The surface covered by this nanobody was a helical, largely hydrophobic patch on the MAU2 chromatid cohesion factor homolog, where aromatic and leucine side chains lay among smaller polar ones. All structures and binding outcomes described here were computed predictions, not measurements.

Target sequence: MASTQDAWYISLLGLAEHFRTSNPPDIKSCIQCLQAVFNFKPPQRVEARTHLQLGNILLTHTKNIDLARTHLEQSWCLSQTINGFDDVKFEAASVLAELFEQQGQPTHSKPILRKAIELSQHSVYWHCRLIFQLAVSI

Starting binder, numbered sequentially along its chain: QLQLVESGGGLVQAGGSMRLSCAASGSIIDDAVGWHRQAPGKQRELVAAIFVGVTYYDDSVKGRFTISRDNTKNTVYLQMNSLKVEDTAVYYCARLELSGPYVPEYWGQGTQVTVSS

Co-folded model of the target and the binder:
Amino acid sequence: MASTQDAWYISLLGLAEHFRTSNPPDIKSCIQCLQAVFNFKPPQRVEARTHLQLGNILLTHTKNIDLARTHLEQSWCLSQTINGFDDVKFEAASVLAELFEQQGQPTHSKPILRKAIELSQHSVYWHCRLIFQLAVSI
Amino acid sequence: QLQLVESGGGLVQAGGSMRLSCAASGSIIDDAVGWHRQAPGKQRELVAAIFVGVTYYDDSVKGRFTISRDNTKNTVYLQMNSLKVEDTAVYYCARLELSGPYVPEYWGQGTQVTVSS
């Protein structure tokens, strides 16, 4: 759990959202703010969500696929130790698995989807979505 | 070695206005700069921040406080209007260097703001 009310990470998340939704978006500044969040001991839920956000932004706005994958892996890893947290947990798994498929690495993709399917049994939406993803991608 | 010097604090009546300044000894153009405050017996809290012309405000001060920067003077301002007794605190200027691989954090020494009823 985060130990302080010194809320730099909260302001960095707010600034990042403003940069992302600007017209035009300032993707460089957005990424700078998100990357800085980790320096201020964010709570584990915030850390995992920030990794997912960075992974998605890097995939959609940059060519740095390796860095995006690293962030998605961190989000998936951290979220697996958090009870519930479905929106981050299963989005991270889904995006990471799709990335491995696109890189021609189905042997890395399948175990992620199988684990996410196992963990998603309480959620009809995610359970069905992940099963469909496994069925179509393999 | 970048130094931050706050000024402008003091005593003001409730409903009044005050402007704080944070002068930096070097360029802050690539930095996020924030104002934090710590009231007696409470934890320090971020009040406002500015980075690349984009601003953030805590809900408790929205509409009353305005953060701005003058890059030619390497100075960040906090204009505080409609001051309340609850705004009484030591106000600290802080900056984060966001341009490099690390995020160094620098703090000023603080300036007291006291709002009397």

At the start, binder residues H36, L46, A94 and L96 gathered around target W8. The binder's CDR2 loop covered target L15, H18 and F19, while CDR3 reached target Q32, A36, N39 and F40. Each design was made from the running best, initially this sequence.

## Design 1: positions 55 and 95

Swapping T to D at position 55 and R to E at position 95 left a weaker predicted binder. T55 had grazed target L15 and H18, and R95 target W8. The more acidic variant could not be placed reliably, and neither mutation could be blamed alone.

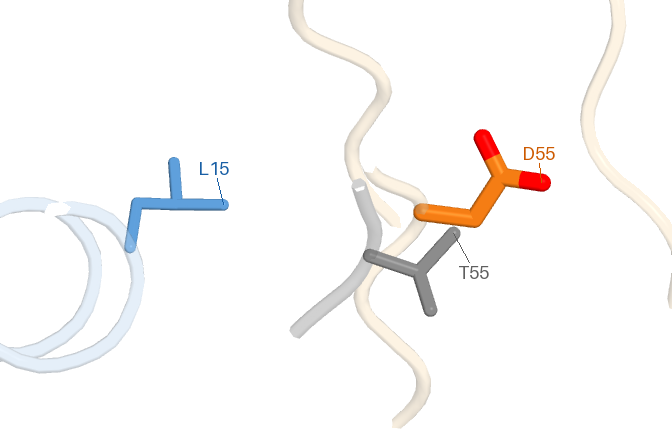
T to D at position 55 near target L15, with the old side chain gray, the new one orange and target residues blue. In every panel, a dashed line is a polar contact in that particular model; the text follows the consensus of the predictions, so the two can differ.

## Design 2: positions 103 and 105

The variant with V to W at position 103 and E to R at position 105 was modelled as a compromised binder. V103 had rested against target A36, N39 and F40, while E105 hydrogen-bonded to target W8. Although the pair removed a like charge near target D6, no dependable pose emerged; added bulk or a lost bond may have been responsible.

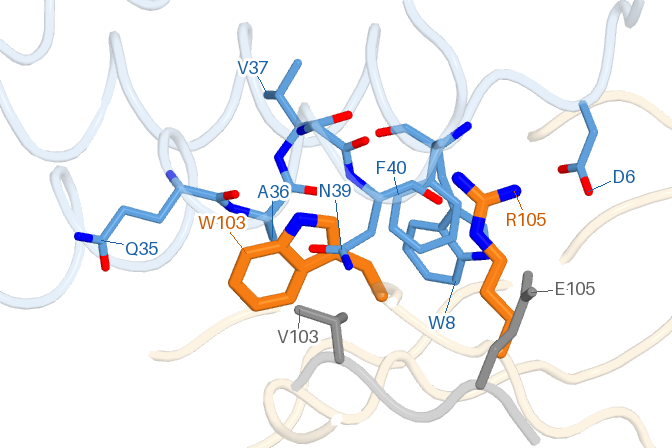
V to W at position 103 and E to R at position 105, overlaid on the earlier pose near target D6, W8 and F40.

## Design 3: position 56

With Y to S at position 56, predicted binding moved downward. The CDR2 tyrosine had lain against target S11 and L15. Serine, probably too small to cover that surface, gave no clear binding mode.

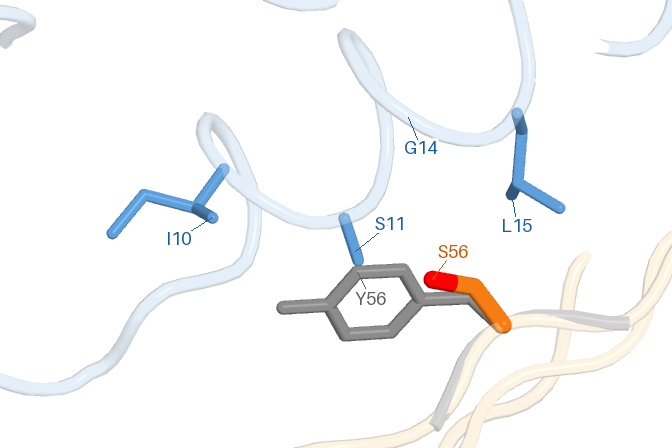
Y to S at position 56, overlaid on the earlier pose near target S11 and L15.

## Design 4: position 52

When V to K at position 52 was made, binding was predicted to be better, and this became the running best. Lysine kept valine's contact with target F19 and added a hydrogen bond to target S29. Its hydrocarbon stem and polar tip apparently suited this boundary between aromatic and polar surface.

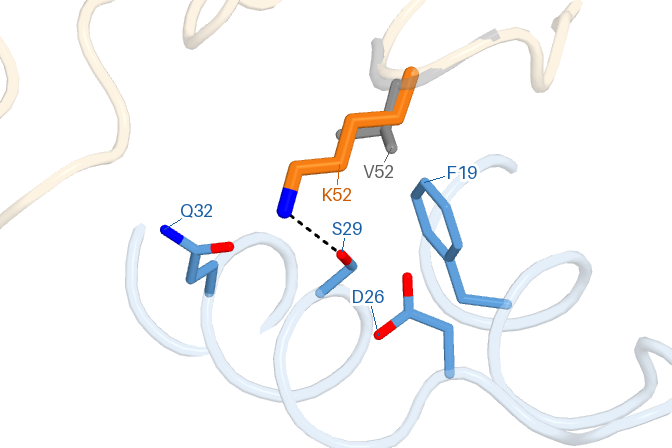
V to K at position 52, with target F19 and S29.

## Design 5: positions 51 and 99

For F to Q at position 51 with S to Q at position 99, computed affinity was compromised. F51 had touched target F19, S29 and C33, whereas glutamine kept only F19. Position 99 lost a faint contact with target Q32. Removal of the ring seemed the likelier cause, though it was not tested alone.

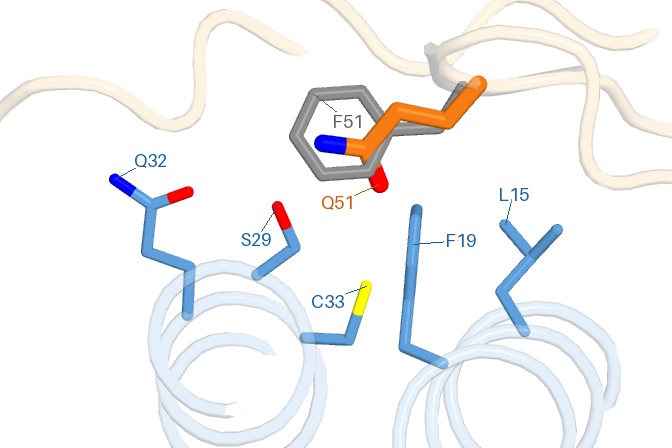
F to Q at position 51, with target F19, S29 and C33.

## Design 6: position 98

For L to V at position 98, expected binding was far weaker than the running best's. L98 in CDR3 had made a backbone hydrogen bond to target Q32, and the variant had no trustworthy pose. Valine offers the same backbone groups, so that contact did not explain the loss.

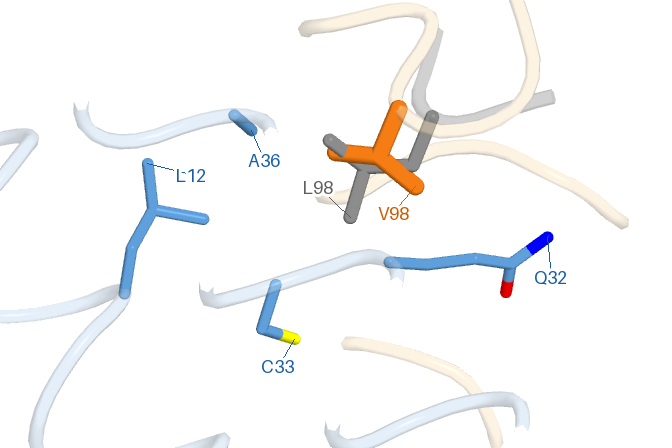
L to V at position 98, with target Q32 and A36.

## Design 7: position 96

Changing L to Y at position 96 left a far weaker binder in the prediction. Leucine had nestled among target W8, L12 and F40. The variant found no settled placement, suggesting that this hydrophobic cluster could not accommodate the larger, rigid side chain.

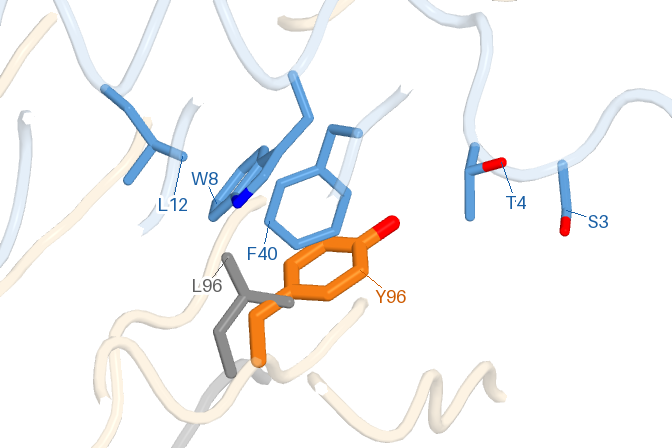
L to Y at position 96, with target W8, L12 and F40.

## Design 8: position 96

The variant with L to D at position 96 was computed to be a severely compromised binder, with no reliable pose. Aspartate would bring charge among target W8, L12 and F40, probably shedding water at a cost that leucine never paid.

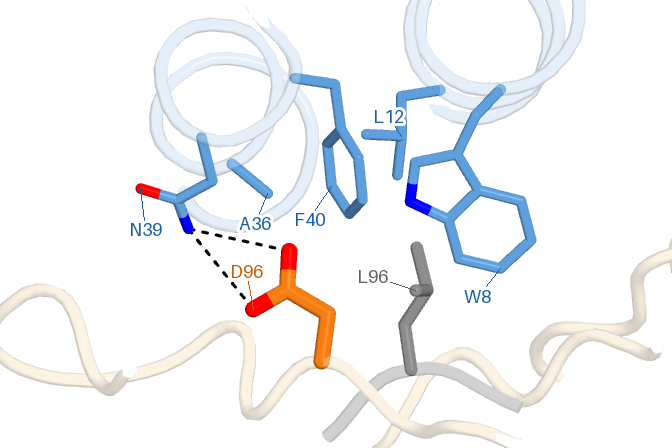
L to D at position 96, with target W8, L12 and F40.

## Design 9: position 103

With V to S at position 103, predicted binding held about level, and valine was kept. Serine lost target A36 but still touched target N39 and F40, hydrogen-bonding to N39. Binder P101 also gained a backbone hydrogen bond to target N39, and binder E105 met target F40. These gains may have offset the lost packing.

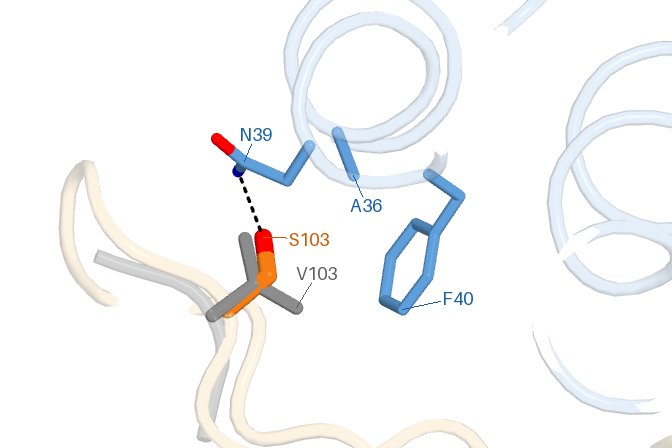
V to S at position 103, with target A36, N39 and F40.

## Design 10: position 96

When L to F at position 96 was made, binding was predicted to be far poorer. Leucine's fit against target W8, L12 and F40 gave way to an uncertain pose. Since phenylalanine lacks tyrosine's hydroxyl, shape appeared to matter here as well as hydrophobicity.

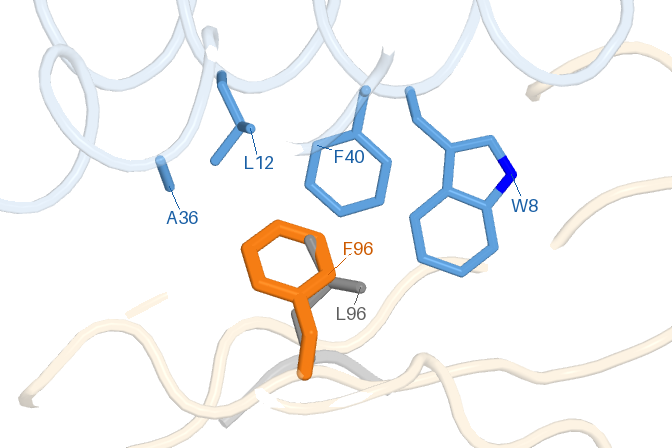
L to F at position 96, with target W8, L12 and F40.

## Design 11: position 103

For V to M at position 103, modelled affinity was reduced. Methionine kept target A36 but lost N39 and F40, although binder A32 gained contact with target W8. Taken with the serine and tryptophan variants, this suggested a site for compact side chains.

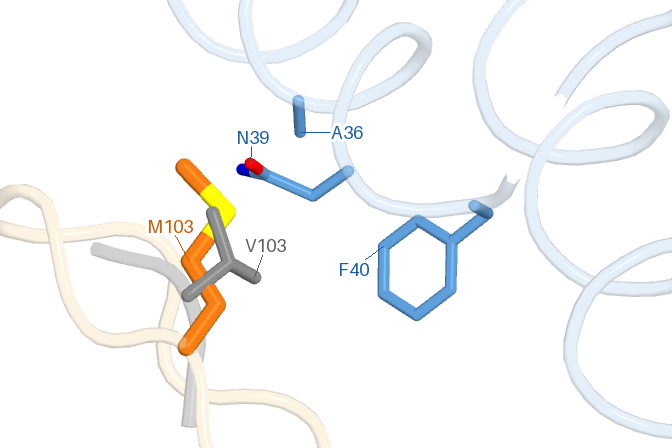
V to M at position 103, with target A36, N39 and F40.

## Design 12: position 52

For K to Y at position 52, expected binding fell far below the running best's. Lysine had linked target F19 and S29, whereas the tyrosine variant could not be positioned with confidence. A broad, stiff ring probably could not follow lysine's path.

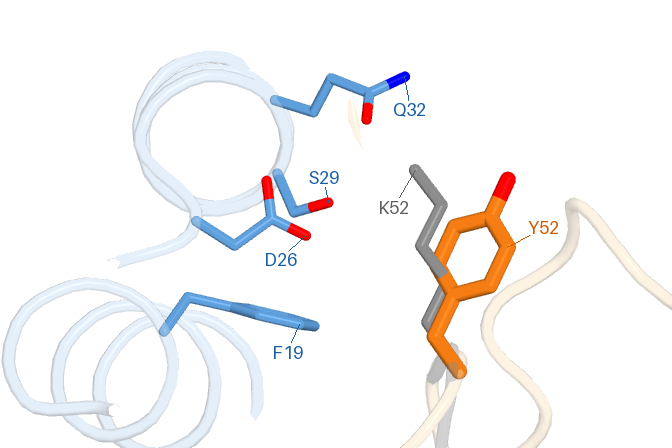
K to Y at position 52, overlaid on the earlier pose near target F19 and S29.

## Design 13: position 32

Swapping A to D at position 32 left a much weaker predicted binder. This CDR1 alanine had only brushed target W8, yet the variant lacked a well-defined pose. A carboxylate was presumably unwelcome so near the hydrophobic patch.

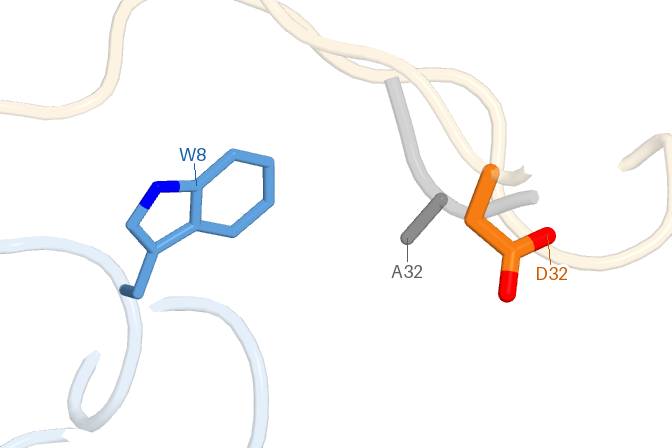
A to D at position 32, with target W8.

## Design 14: position 55

The variant with T to Y at position 55 was modelled as a badly compromised binder, without a convincing placement. Threonine's light contacts with target L15 and H18 did not account for so large a loss, though the ring may have crowded CDR2.

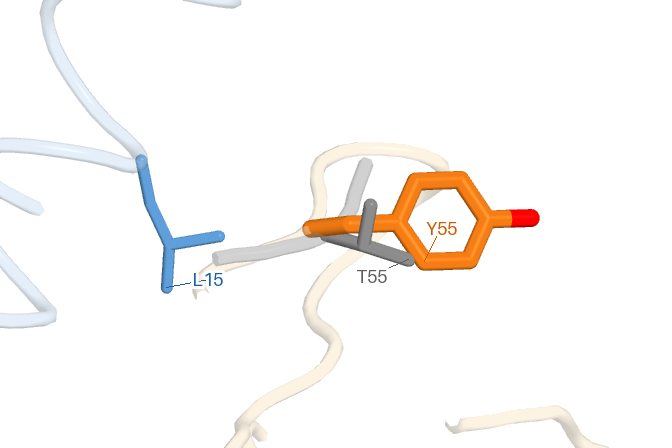
T to Y at position 55, overlaid on the earlier pose near target L15.

## Design 15: position 49

With A to L at position 49, predicted binding declined. Leucine pressed against target W8, S11 and L15, which alanine had scarcely reached, but binder L46 lost its contact with target W8. The new packing seemed to come at a neighbour's expense.

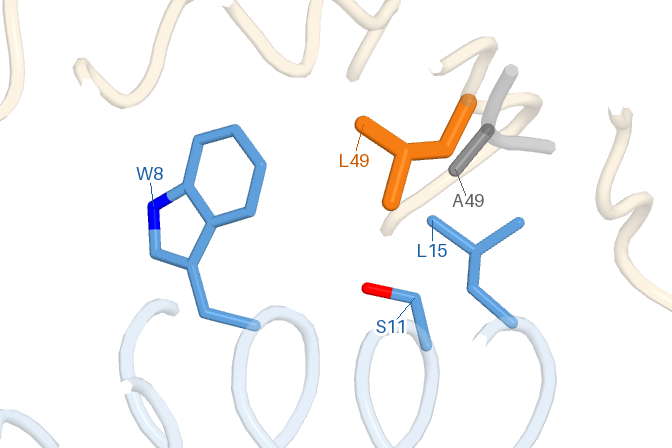
A to L at position 49, with target W8, S11 and L15.

## Design 16: positions 32 and 52

When A to V at position 32 and K to R at position 52 were made, binding was predicted to be better, and both were carried forward. Valine traded alanine's faint touch on target W8 for packing against target L15. Arginine kept the contacts with target F19 and S29 and added a hydrogen bond to target Q32, which lost its bond to the backbone of binder L98. Either mutation, or both, could have supplied the gain.

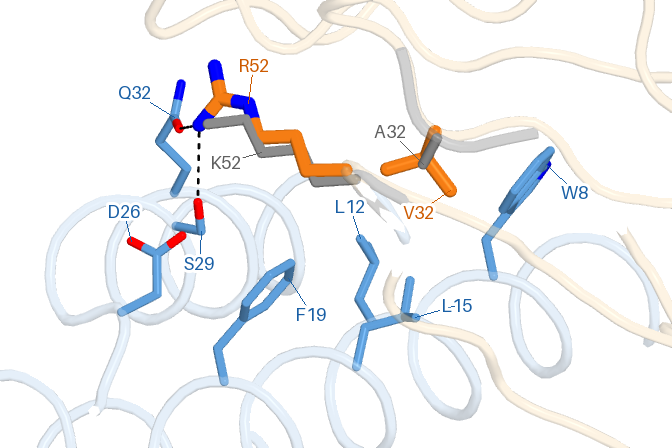
A to V at position 32 and K to R at position 52, with target L15, F19, S29 and Q32.

## Design 17: position 54

For V to A at position 54, computed affinity was improved, giving a new running best. Alanine lay against target H18 and F19 just as valine had, so the contacts left the gain unexplained. The smaller side chain may have let CDR2 settle more comfortably.

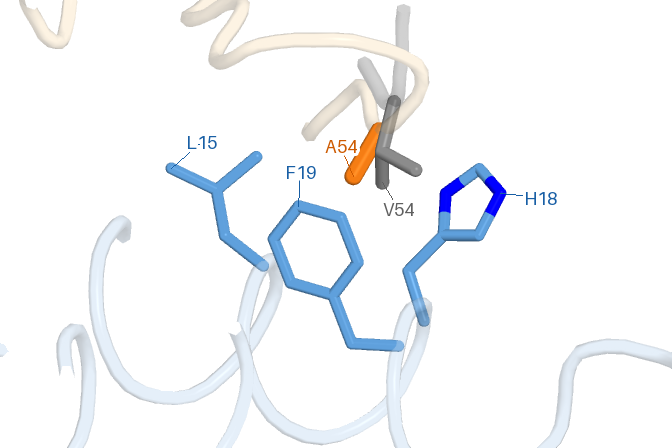
V to A at position 54, with target H18 and F19.

## Design 18: position 98

For L to D at position 98, expected binding was far weaker than the running best's, and the pose was unresolved. By now L98 only skimmed target Q32 and A36. With valine also disfavored, leucine may have helped to shape CDR3.

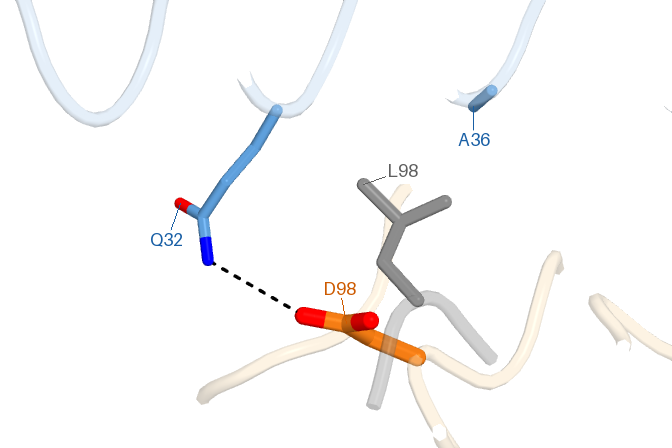
L to D at position 98, with target Q32 and A36.

## The binder and its site

Design 17 was the overall best, carrying A to V at position 32, V to R at position 52 (by way of K) and V to A at position 54. Its predicted binding was far better than the start's, and its interface was modelled with moderate confidence.

Final binder: QLQLVESGGGLVQAGGSMRLSCAASGSIIDDVVGWHRQAPGKQRELVAAIFRGATYYDDSVKGRFTISRDNTKNTVYLQMNSLKVEDTAVYYCARLELSGPYVPEYWGQGTQVTVSS

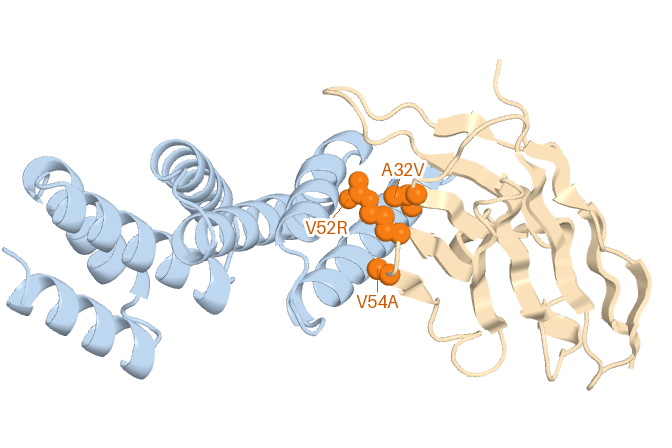
The whole final complex, with the target pale blue, the binder pale orange and side chains that differ from the start as orange spheres.

The predictions favored a closely fitted hydrophobic core. Binder L96 sat among target W8, L12 and F40, with binder H36, L46 and A94 also against W8 and binder E105 hydrogen-bonded to it. Target L15 was covered by the binder's small V32 and aromatic F51 and Y56, with F51 also reaching target F19.

Around that core, they favored a long hydrogen-bond donor at binder position 52 for target S29 and Q32, alanine at 54 against target H18 and F19, a compact valine or serine at 103 beside target N39 and F40, and leucine at 98. They disfavored aspartate at binder positions 32, 96 and 98, aromatic rings at 52, 55 and 96, longer side chains at 49 and 103, and loss of the ring at 56 and probably at 51.